# Nanobody substitutions against a small peptidoglycan-associated lipoprotein

The target was a small peptidoglycan-associated lipoprotein from Mesobacillus, and the sequence used may represent a single domain of it.

Target sequence: MELNEDIKQIVFFSDDENYKQEASYYDAIIELKKEYPAEFENIVVISAANANKYYDLFKVNKFPAILIVHQEQVLANVNGIVSKDQIIEPLSAVLNND

Starting nanobody sequence: QVQLVESGGGLVQAGGSLRLACIASGRTSDVYVYAWFRQAPGKEREFVAAINTLIDRTYYGESVKGRFTISRDNAKNTVYLQMNRLKPEDTAVYFCAAAQHFSDDLTDPSNYDFWGQGTQVTVSS

Structure prediction before any mutation:
């Protein structure tokens, strides 16, 4: 997996066996992409089945999860079954700090 | 609002391969799922494969898993179905479908908003 260190990178850990529980994340991504198209055009999607390979870097063990990463630092982490607004608010706060 | 046109069907011998294409036009930015269904004469429409346009996640019917691959070329608004190791049982009209929302059951035809005209695939023994 290769991350673009020049931007705040969106990383989404998706569980394809339980896609029904990811609707709030899909809705959040759709809305955020309207305001932050460059960041979301480069979204990196990782299967939950492969997530343990990335645990040392990202510390993610609860799915689904969406992160913002810049220069190997996790700037935001939203995980578990949450509402659309519980995803948008913290991600927007990080993306607006440029 | 969304128009879907299938192509690539034809006659092929068992064990062969065929690649279907579905060209989408209209409000394609609002499409979140593309799928392939098939219908043999006298049978109900059967789910074949689907792709989530947001994250490009793919889903397959049990009878085609490992033999068929759904993929998408976003620049061309085209969805493909690569069909390998074809069997006479794969003979059907193949339909492209699109949905402007996510649903609980990708295998249910009623969850799809737009449909193509279908393309015939015939696999001879």
């Amino acid at each position: 997996m290769e991350l673009n260190e020049d931007i705040k990178q969106i990383v989404f850990f998706s569980d394809d066996e339980n896609y029904k529980q990811e609707a709030s994340y899909y809705d959040a991504i759709i809305e955020l992409k309207k305001e932050y198209p460059a960041e979301f055009e480069n979204i990196v999607v990782i299967s939950a089945a492969n997530a343990n390979k990335y645990y040392d870097l990202f510390k993610v063990n609860k799915f689904p999860a969406i992160l913002i990463v810049h220069q190997e630092q996790v700037l935001a982490n939203v995980n578990g079954i949450v509402s659309k607004d519980q995803i948008i608010e913290p991600l927007s706060a990080v993306l607006n700090n440029d | 609002q969304v128009q879907l046109v299938e192509s690539g069907g034809g006659l092929v011998q068992a064990g062969g391969s065929l690649r279907l294409a579905c060209i989408a036009s209209g409000r394609t930015s609002d499409v979140y799922v593309y799928a392939w269904f098939r219908q043999a004469p006298g049978k109900e429409r059967e789910f074949v494969a689907a792709i989530n346009t947001l994250i490009d996640r793919t889903y397959y019917g049990e009878s085609v898993k490992g033999r068929f691959t759904i993929s998408r070329d976003n620049a061309k608004n085209t969805v493909y179905l690569q069909m390998n190791r074809l069997k006479p049982e794969d003979t059907a009209v193949y339909f492209c479908a699109a949905a402007q929302h996510f649903s609980d059951d990708l295998t249910d035809p009623s969850n799809y908003d737009f449909w193509g005209q279908g393309t015939q695939v015939t696999v001879s023994s």

The site comprised target residues Y19, K20, A23, Y26, D27, I29 and I30 in helices, F12, S14 and V45 in strands, and D16 and I43 in loops. Numbering is sequential along each chain and follows no antibody scheme. All structures and binding outcomes here were computed, and none was measured.

In the starting nanobody, Y32 of CDR1 rested on target I30. In CDR2, L54 lay against target Y26 and I30, I55 against F12, Y26 and V45, and Y59 against Y19, while R57 formed a salt bridge with D16. In CDR3, F102 met target Y26, L106 met Y19, and D104 lay against K20 and made backbone hydrogen bonds to Y19 and K20.

## F102W and L106I

With F102W and L106I together in CDR3, predicted binding was about the same as for the starting design, which was retained. The larger tryptophan kept the contact with target Y26 and also reached A23, while isoleucine took over leucine's packing on target Y19. The added nonpolar contact brought no net benefit, although opposing effects of the two substitutions could have cancelled.

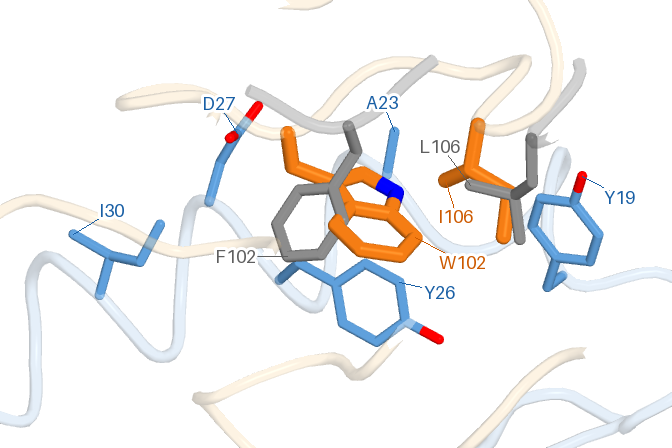
F102W and L106I near target Y19, A23, Y26, D27 and I30, with old side chains in gray, new ones in orange and target residues in blue. The close-ups each come from a single predicted structure, whose polar contacts are dashed; a bond that most other predictions lack is treated as absent in the text.

## Y32V and L54Q

The variant combining Y32V in CDR1 and L54Q in CDR2 underperformed the starting design in silico and was dropped. Both original side chains had touched target I30, and L54 had also covered Y26. The variant could not be placed reliably on the target. Shrinking one side chain and making the other polar may have weakened a shared hydrophobic patch, but their effects could not be separated.

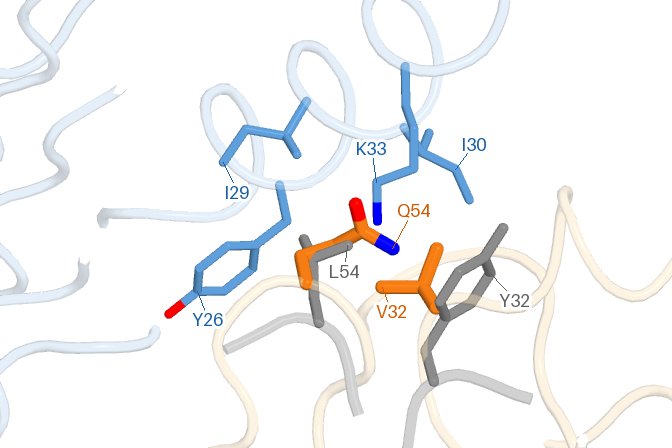
L54Q and Y32V beside target Y26, I29, I30 and K33.

## H101R

H101R in CDR3 left expected affinity essentially unchanged, so the starting design remained the best design so far. Neither histidine nor arginine made a lasting contact with the target. In this background, the longer, positively charged side chain apparently had no partner to engage.

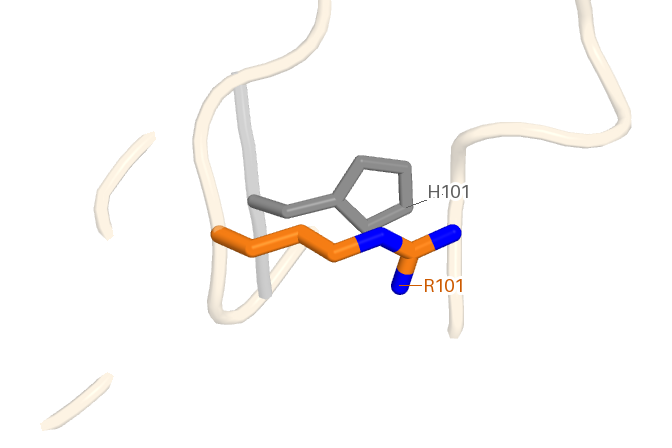
H101R, with no target residue near enough to be drawn.

## F102V

The F102V variant was expected to be a much stronger binder and became the best design so far. Valine in CDR3 packed against target Y26, just as phenylalanine had, so the contact alone did not explain the gain. A compact, branched side chain may have let the loop settle more comfortably against the helix than either phenylalanine or tryptophan allowed.

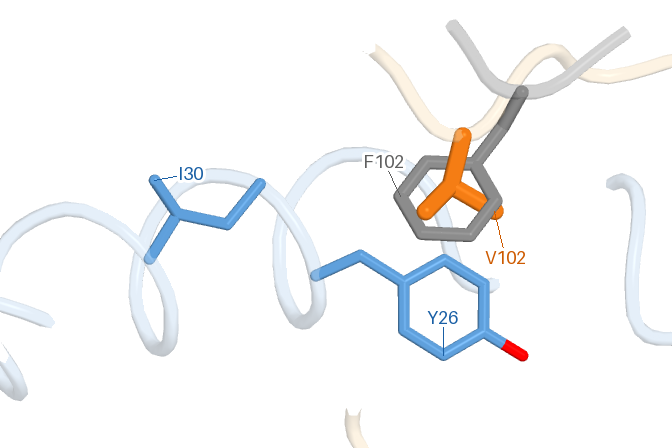
F102V with target Y26 and I30.

## Y59W

Predicted binding was weaker with Y59W in CDR2 than for the F102V design, and tyrosine was kept. Both rings packed on target Y19, but the surrounding contacts shifted. Nanobody R57 gained a hydrogen bond to the backbone of target D16 and a contact with Y19, while nanobody D104 lost its packing on target K20. The bulkier indole may have favored CDR2 contacts at the expense of the CDR3 fit.

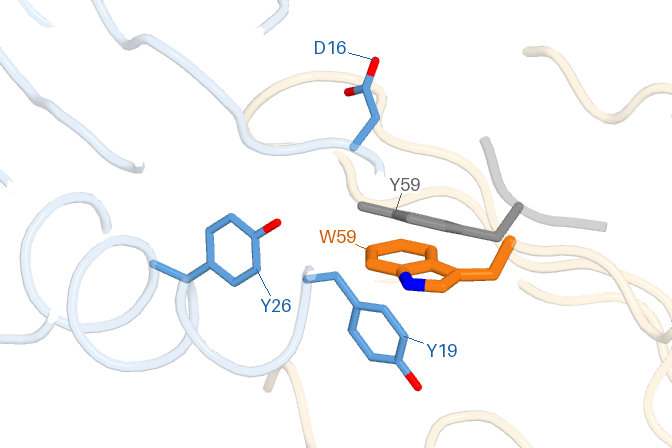
Y59W alongside target D16, Y19 and Y26.

## Y32L and V102M

Together, Y32L in CDR1 and V102M in CDR3 were expected to reduce affinity sharply, and neither was carried forward. Y32 had rested on target I30 and V102 on target Y26, whereas the variant's binding arrangement was too uncertain to interpret. Both replacements were hydrophobic, which suggested that nonpolar character alone was insufficient. Either the loss of the ring or the longer, more flexible methionine could have been responsible.

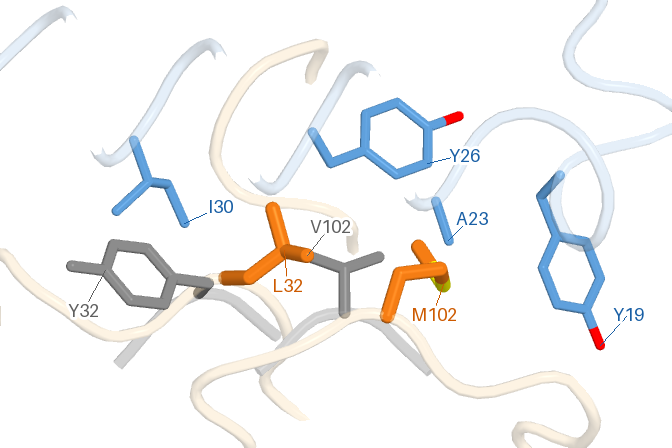
V102M and Y32L near target Y19, A23, Y26 and I30.

## L106F

L106F in CDR3 underperformed the best design so far in silico, so leucine stayed. Both residues packed on target Y19 and made a backbone hydrogen bond to it, leaving no obvious cause among the contacts. A rigid, flat ring may have fitted this spot less well than a branched aliphatic side chain.

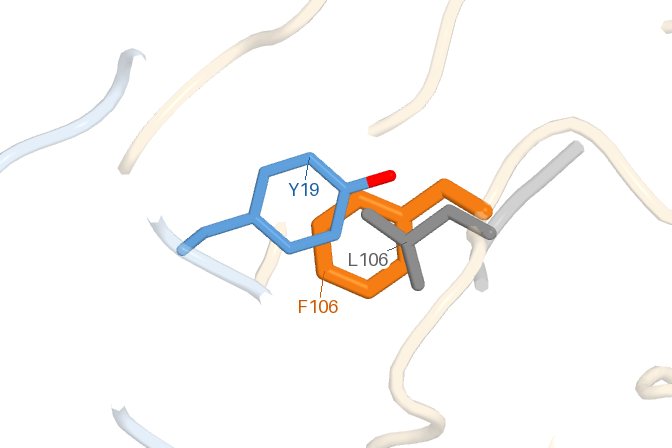
L106F next to target Y19.

## S103L

The S103L variant was expected to be a weaker binder and was set aside. Serine at this CDR3 position only grazed target Y19, and leucine did no more. Elsewhere, nanobody V102 gained a contact with target A23, while D104 lost its packing on target K20. The larger side chain seemed to have shifted the loop without finding a hydrophobic surface of its own. As with Y59W, loss of the K20 contact accompanied a poorer prediction.

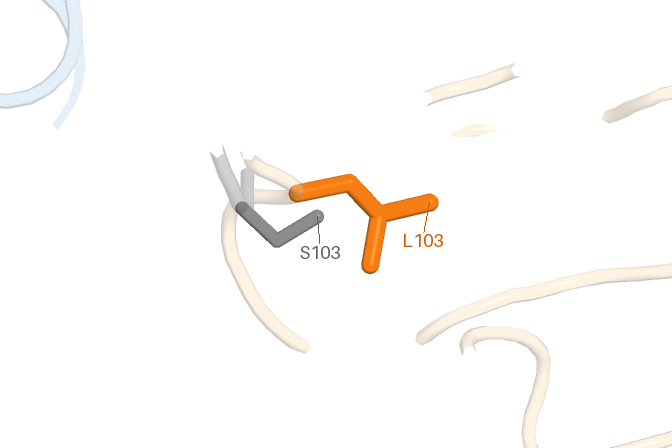
S103L, with no target residue close enough to appear.

## Y32R

Y32R in CDR1 made predicted binding much weaker and was not retained. Tyrosine had lain against target I30, but with arginine the model gave no trustworthy arrangement of the complex. A long, charged side chain was plausibly a poor neighbor for isoleucine, which offers neither a countercharge nor a side-chain hydrogen bond.

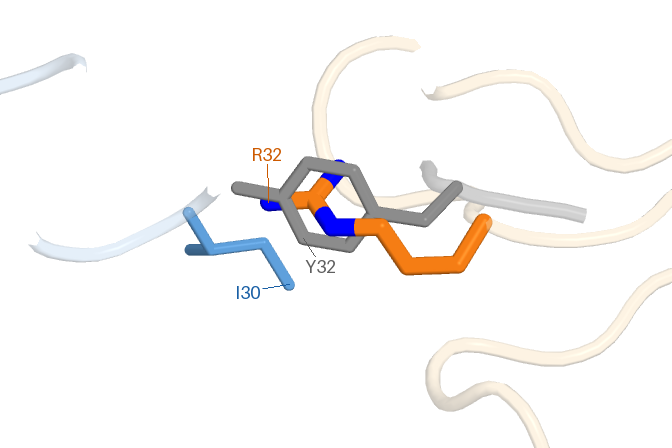
Y32R beside target I30.

## Y32I

Y32I was expected to reduce affinity, leaving the F102V design as the best design so far. Isoleucine still packed on target I30, as tyrosine had, so preserving that hydrophobic contact was not enough. The contacts did not reveal why, though branching close to the backbone may have suited this part of CDR1 poorly.

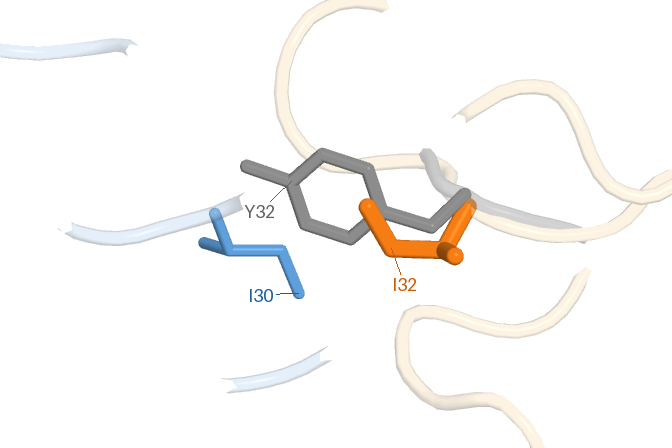
Y32I with target I30.

## Y32L and R57K

Pairing Y32L in CDR1 with R57K in CDR2 gave a variant that underperformed by a wide margin in silico and was discarded. In the best design so far, Y32 touched target I30, while R57 hydrogen-bonded to target S14, lay against D16 and formed a salt bridge with it. The variant had no dependable placement. Lysine preserved the charge but not arginine's hydrogen-bonding geometry. However, Y32L had appeared in another sharply weaker prediction, so lysine could not be singled out.

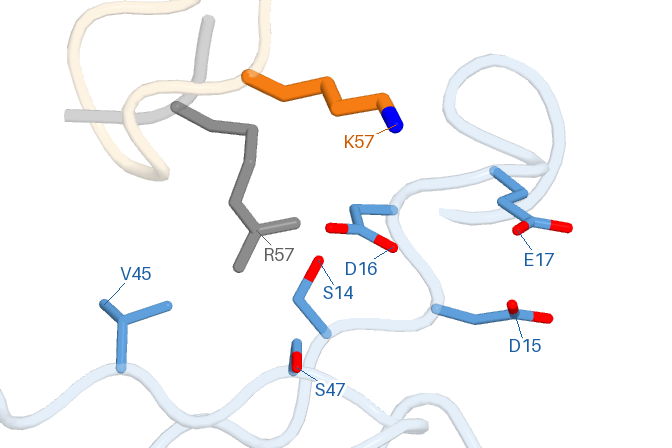
R57K among target S14, D15, D16, E17, V45 and S47.

## R57N

R57N in CDR2 was expected to enhance affinity and joined F102V in the best design so far. Asparagine kept the hydrogen bond to target S14 and the packing on D16, but gave up the salt bridge. That charge pair was therefore dispensable in the model. A short, neutral amide may have served this polar edge of the site with less flexibility to lose on binding than arginine.

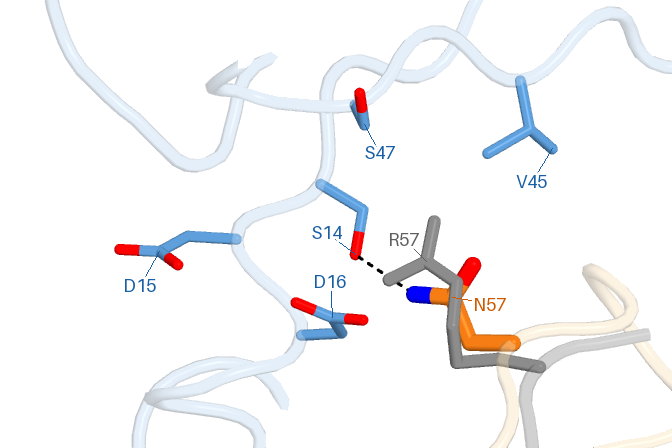
R57N surrounded by target S14, D15, D16, V45 and S47.

## N52Y

With N52Y in CDR2, predicted binding was far weaker than for the design carrying F102V and R57N, so asparagine remained. It had only brushed target Y26, and the tyrosine variant yielded no convincing bound structure. The light original contact need not have meant free space. A large ring could have crowded Y26 or distorted the loop that presented nanobody L54 and I55.

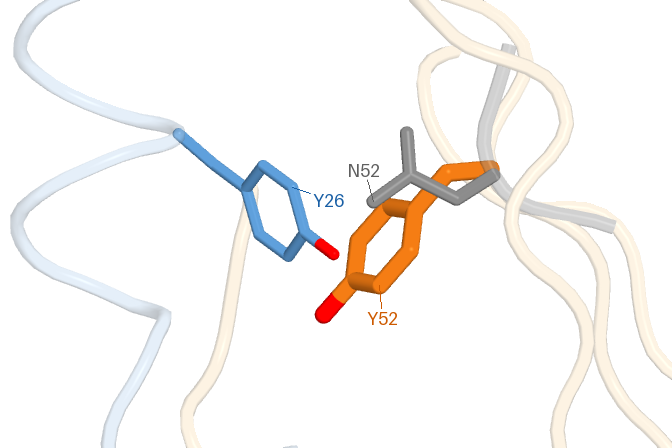
N52Y close to target Y26.

## Y32S and H101R

The variant with Y32S in CDR1 and H101R in CDR3 outperformed the best design so far in silico, and both substitutions were carried forward. Serine only skimmed target I30, where tyrosine had packed. Arginine formed a salt bridge with target D27, whereas histidine had made no stable contact.

H101R alone had made no such bridge in the starting design. The small serine may have opened room for it, which the larger replacements at position 32 would have done less well. Yet F102V and R57N had also been added since then, and Y32S was never tested alone, so the gain belonged to the pair in this background.

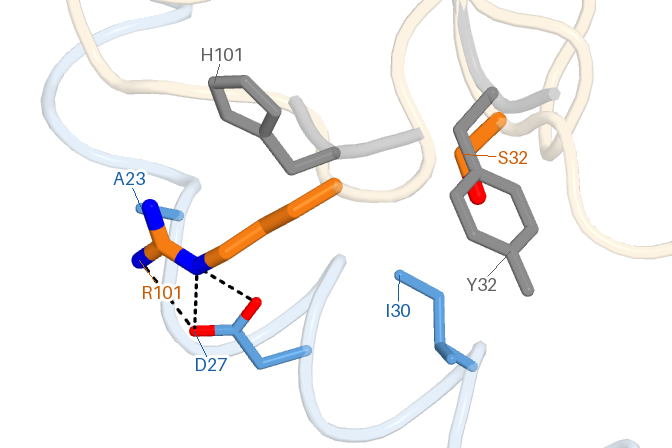
H101R and Y32S near target A23, D27 and I30.

## I55L and D105L

I55L in CDR2 combined with D105L in CDR3 was expected to produce a far weaker binder, and both were rejected. I55 had nestled against target F12, Y26 and V45, while D105 had scarcely reached target Y19. Where the variant would sit remained uncertain. Leucine's different branching may have spoiled the hydrophobic fit, or removing the aspartate may have unsettled CDR3.

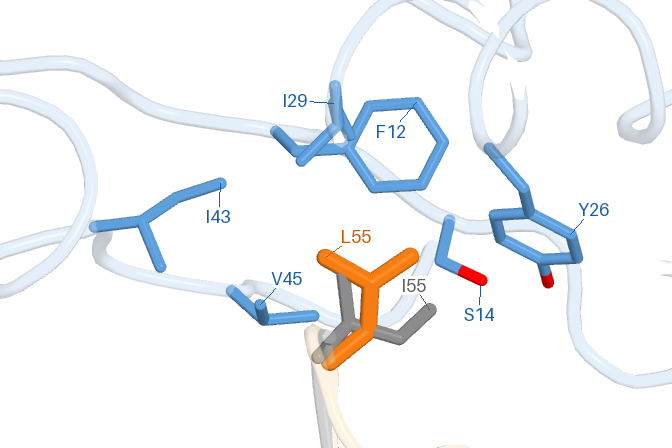
I55L amid target F12, S14, Y26, I29, I43 and V45.

## I55A

I55A in CDR2 was expected to reduce affinity greatly, and isoleucine was retained. No reliable complex emerged with alanine, whose methyl group would be too short to span target F12, Y26 and V45 as isoleucine had. This single substitution suggested that filling the hydrophobic patch mattered, while the preceding variant left open whether isoleucine's exact shape was needed.

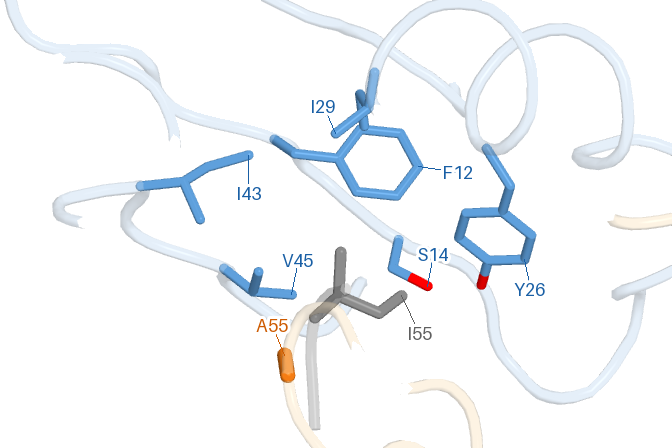
I55A facing target F12, S14, Y26, I29, I43 and V45.

## The design with Y32S, R57N, H101R and F102V

The best design overall carried these four substitutions. Its predicted binding was far stronger than that of the starting nanobody, and its interface was modelled with confidence.

Final nanobody sequence: QVQLVESGGGLVQAGGSLRLACIASGRTSDVSVYAWFRQAPGKEREFVAAINTLIDNTYYGESVKGRFTISRDNAKNTVYLQMNRLKPEDTAVYFCAAAQRVSDDLTDPSNYDFWGQGTQVTVSS

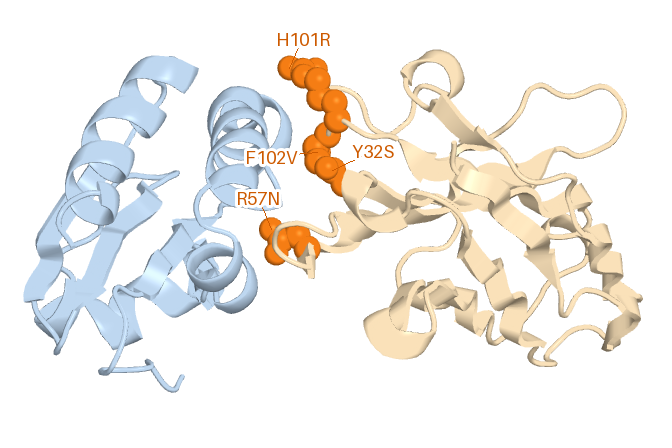
The whole final complex, with the target in pale blue, the nanobody in pale orange and the side chains that differ from the start as orange spheres.

## What the predictions favor on this target

The predictions favored an aliphatic core around target Y26. Nanobody I55 covered target F12, Y26 and V45, L54 covered Y26, I29 and I30, and a compact valine at 102 met Y26 more favorably than phenylalanine. At target Y19, they favored nanobody Y59 and L106 over larger replacements, with neighboring D104 resting on target K20.

Around that core, the preferred contacts were polar: a short amide at nanobody position 57 for target S14 and D16, and arginine at 101 for target D27, supported only in combination with serine at 32.

The predictions argued against truncating nanobody I55, placing arginine or isoleucine at 32, and adding bulk at 52, 59, 103 or 106. Evidence against leucine at 32, 55 or 105, valine at 32, glutamine at 54, lysine at 57 and methionine at 102 was less direct, since each was tested only in a pair.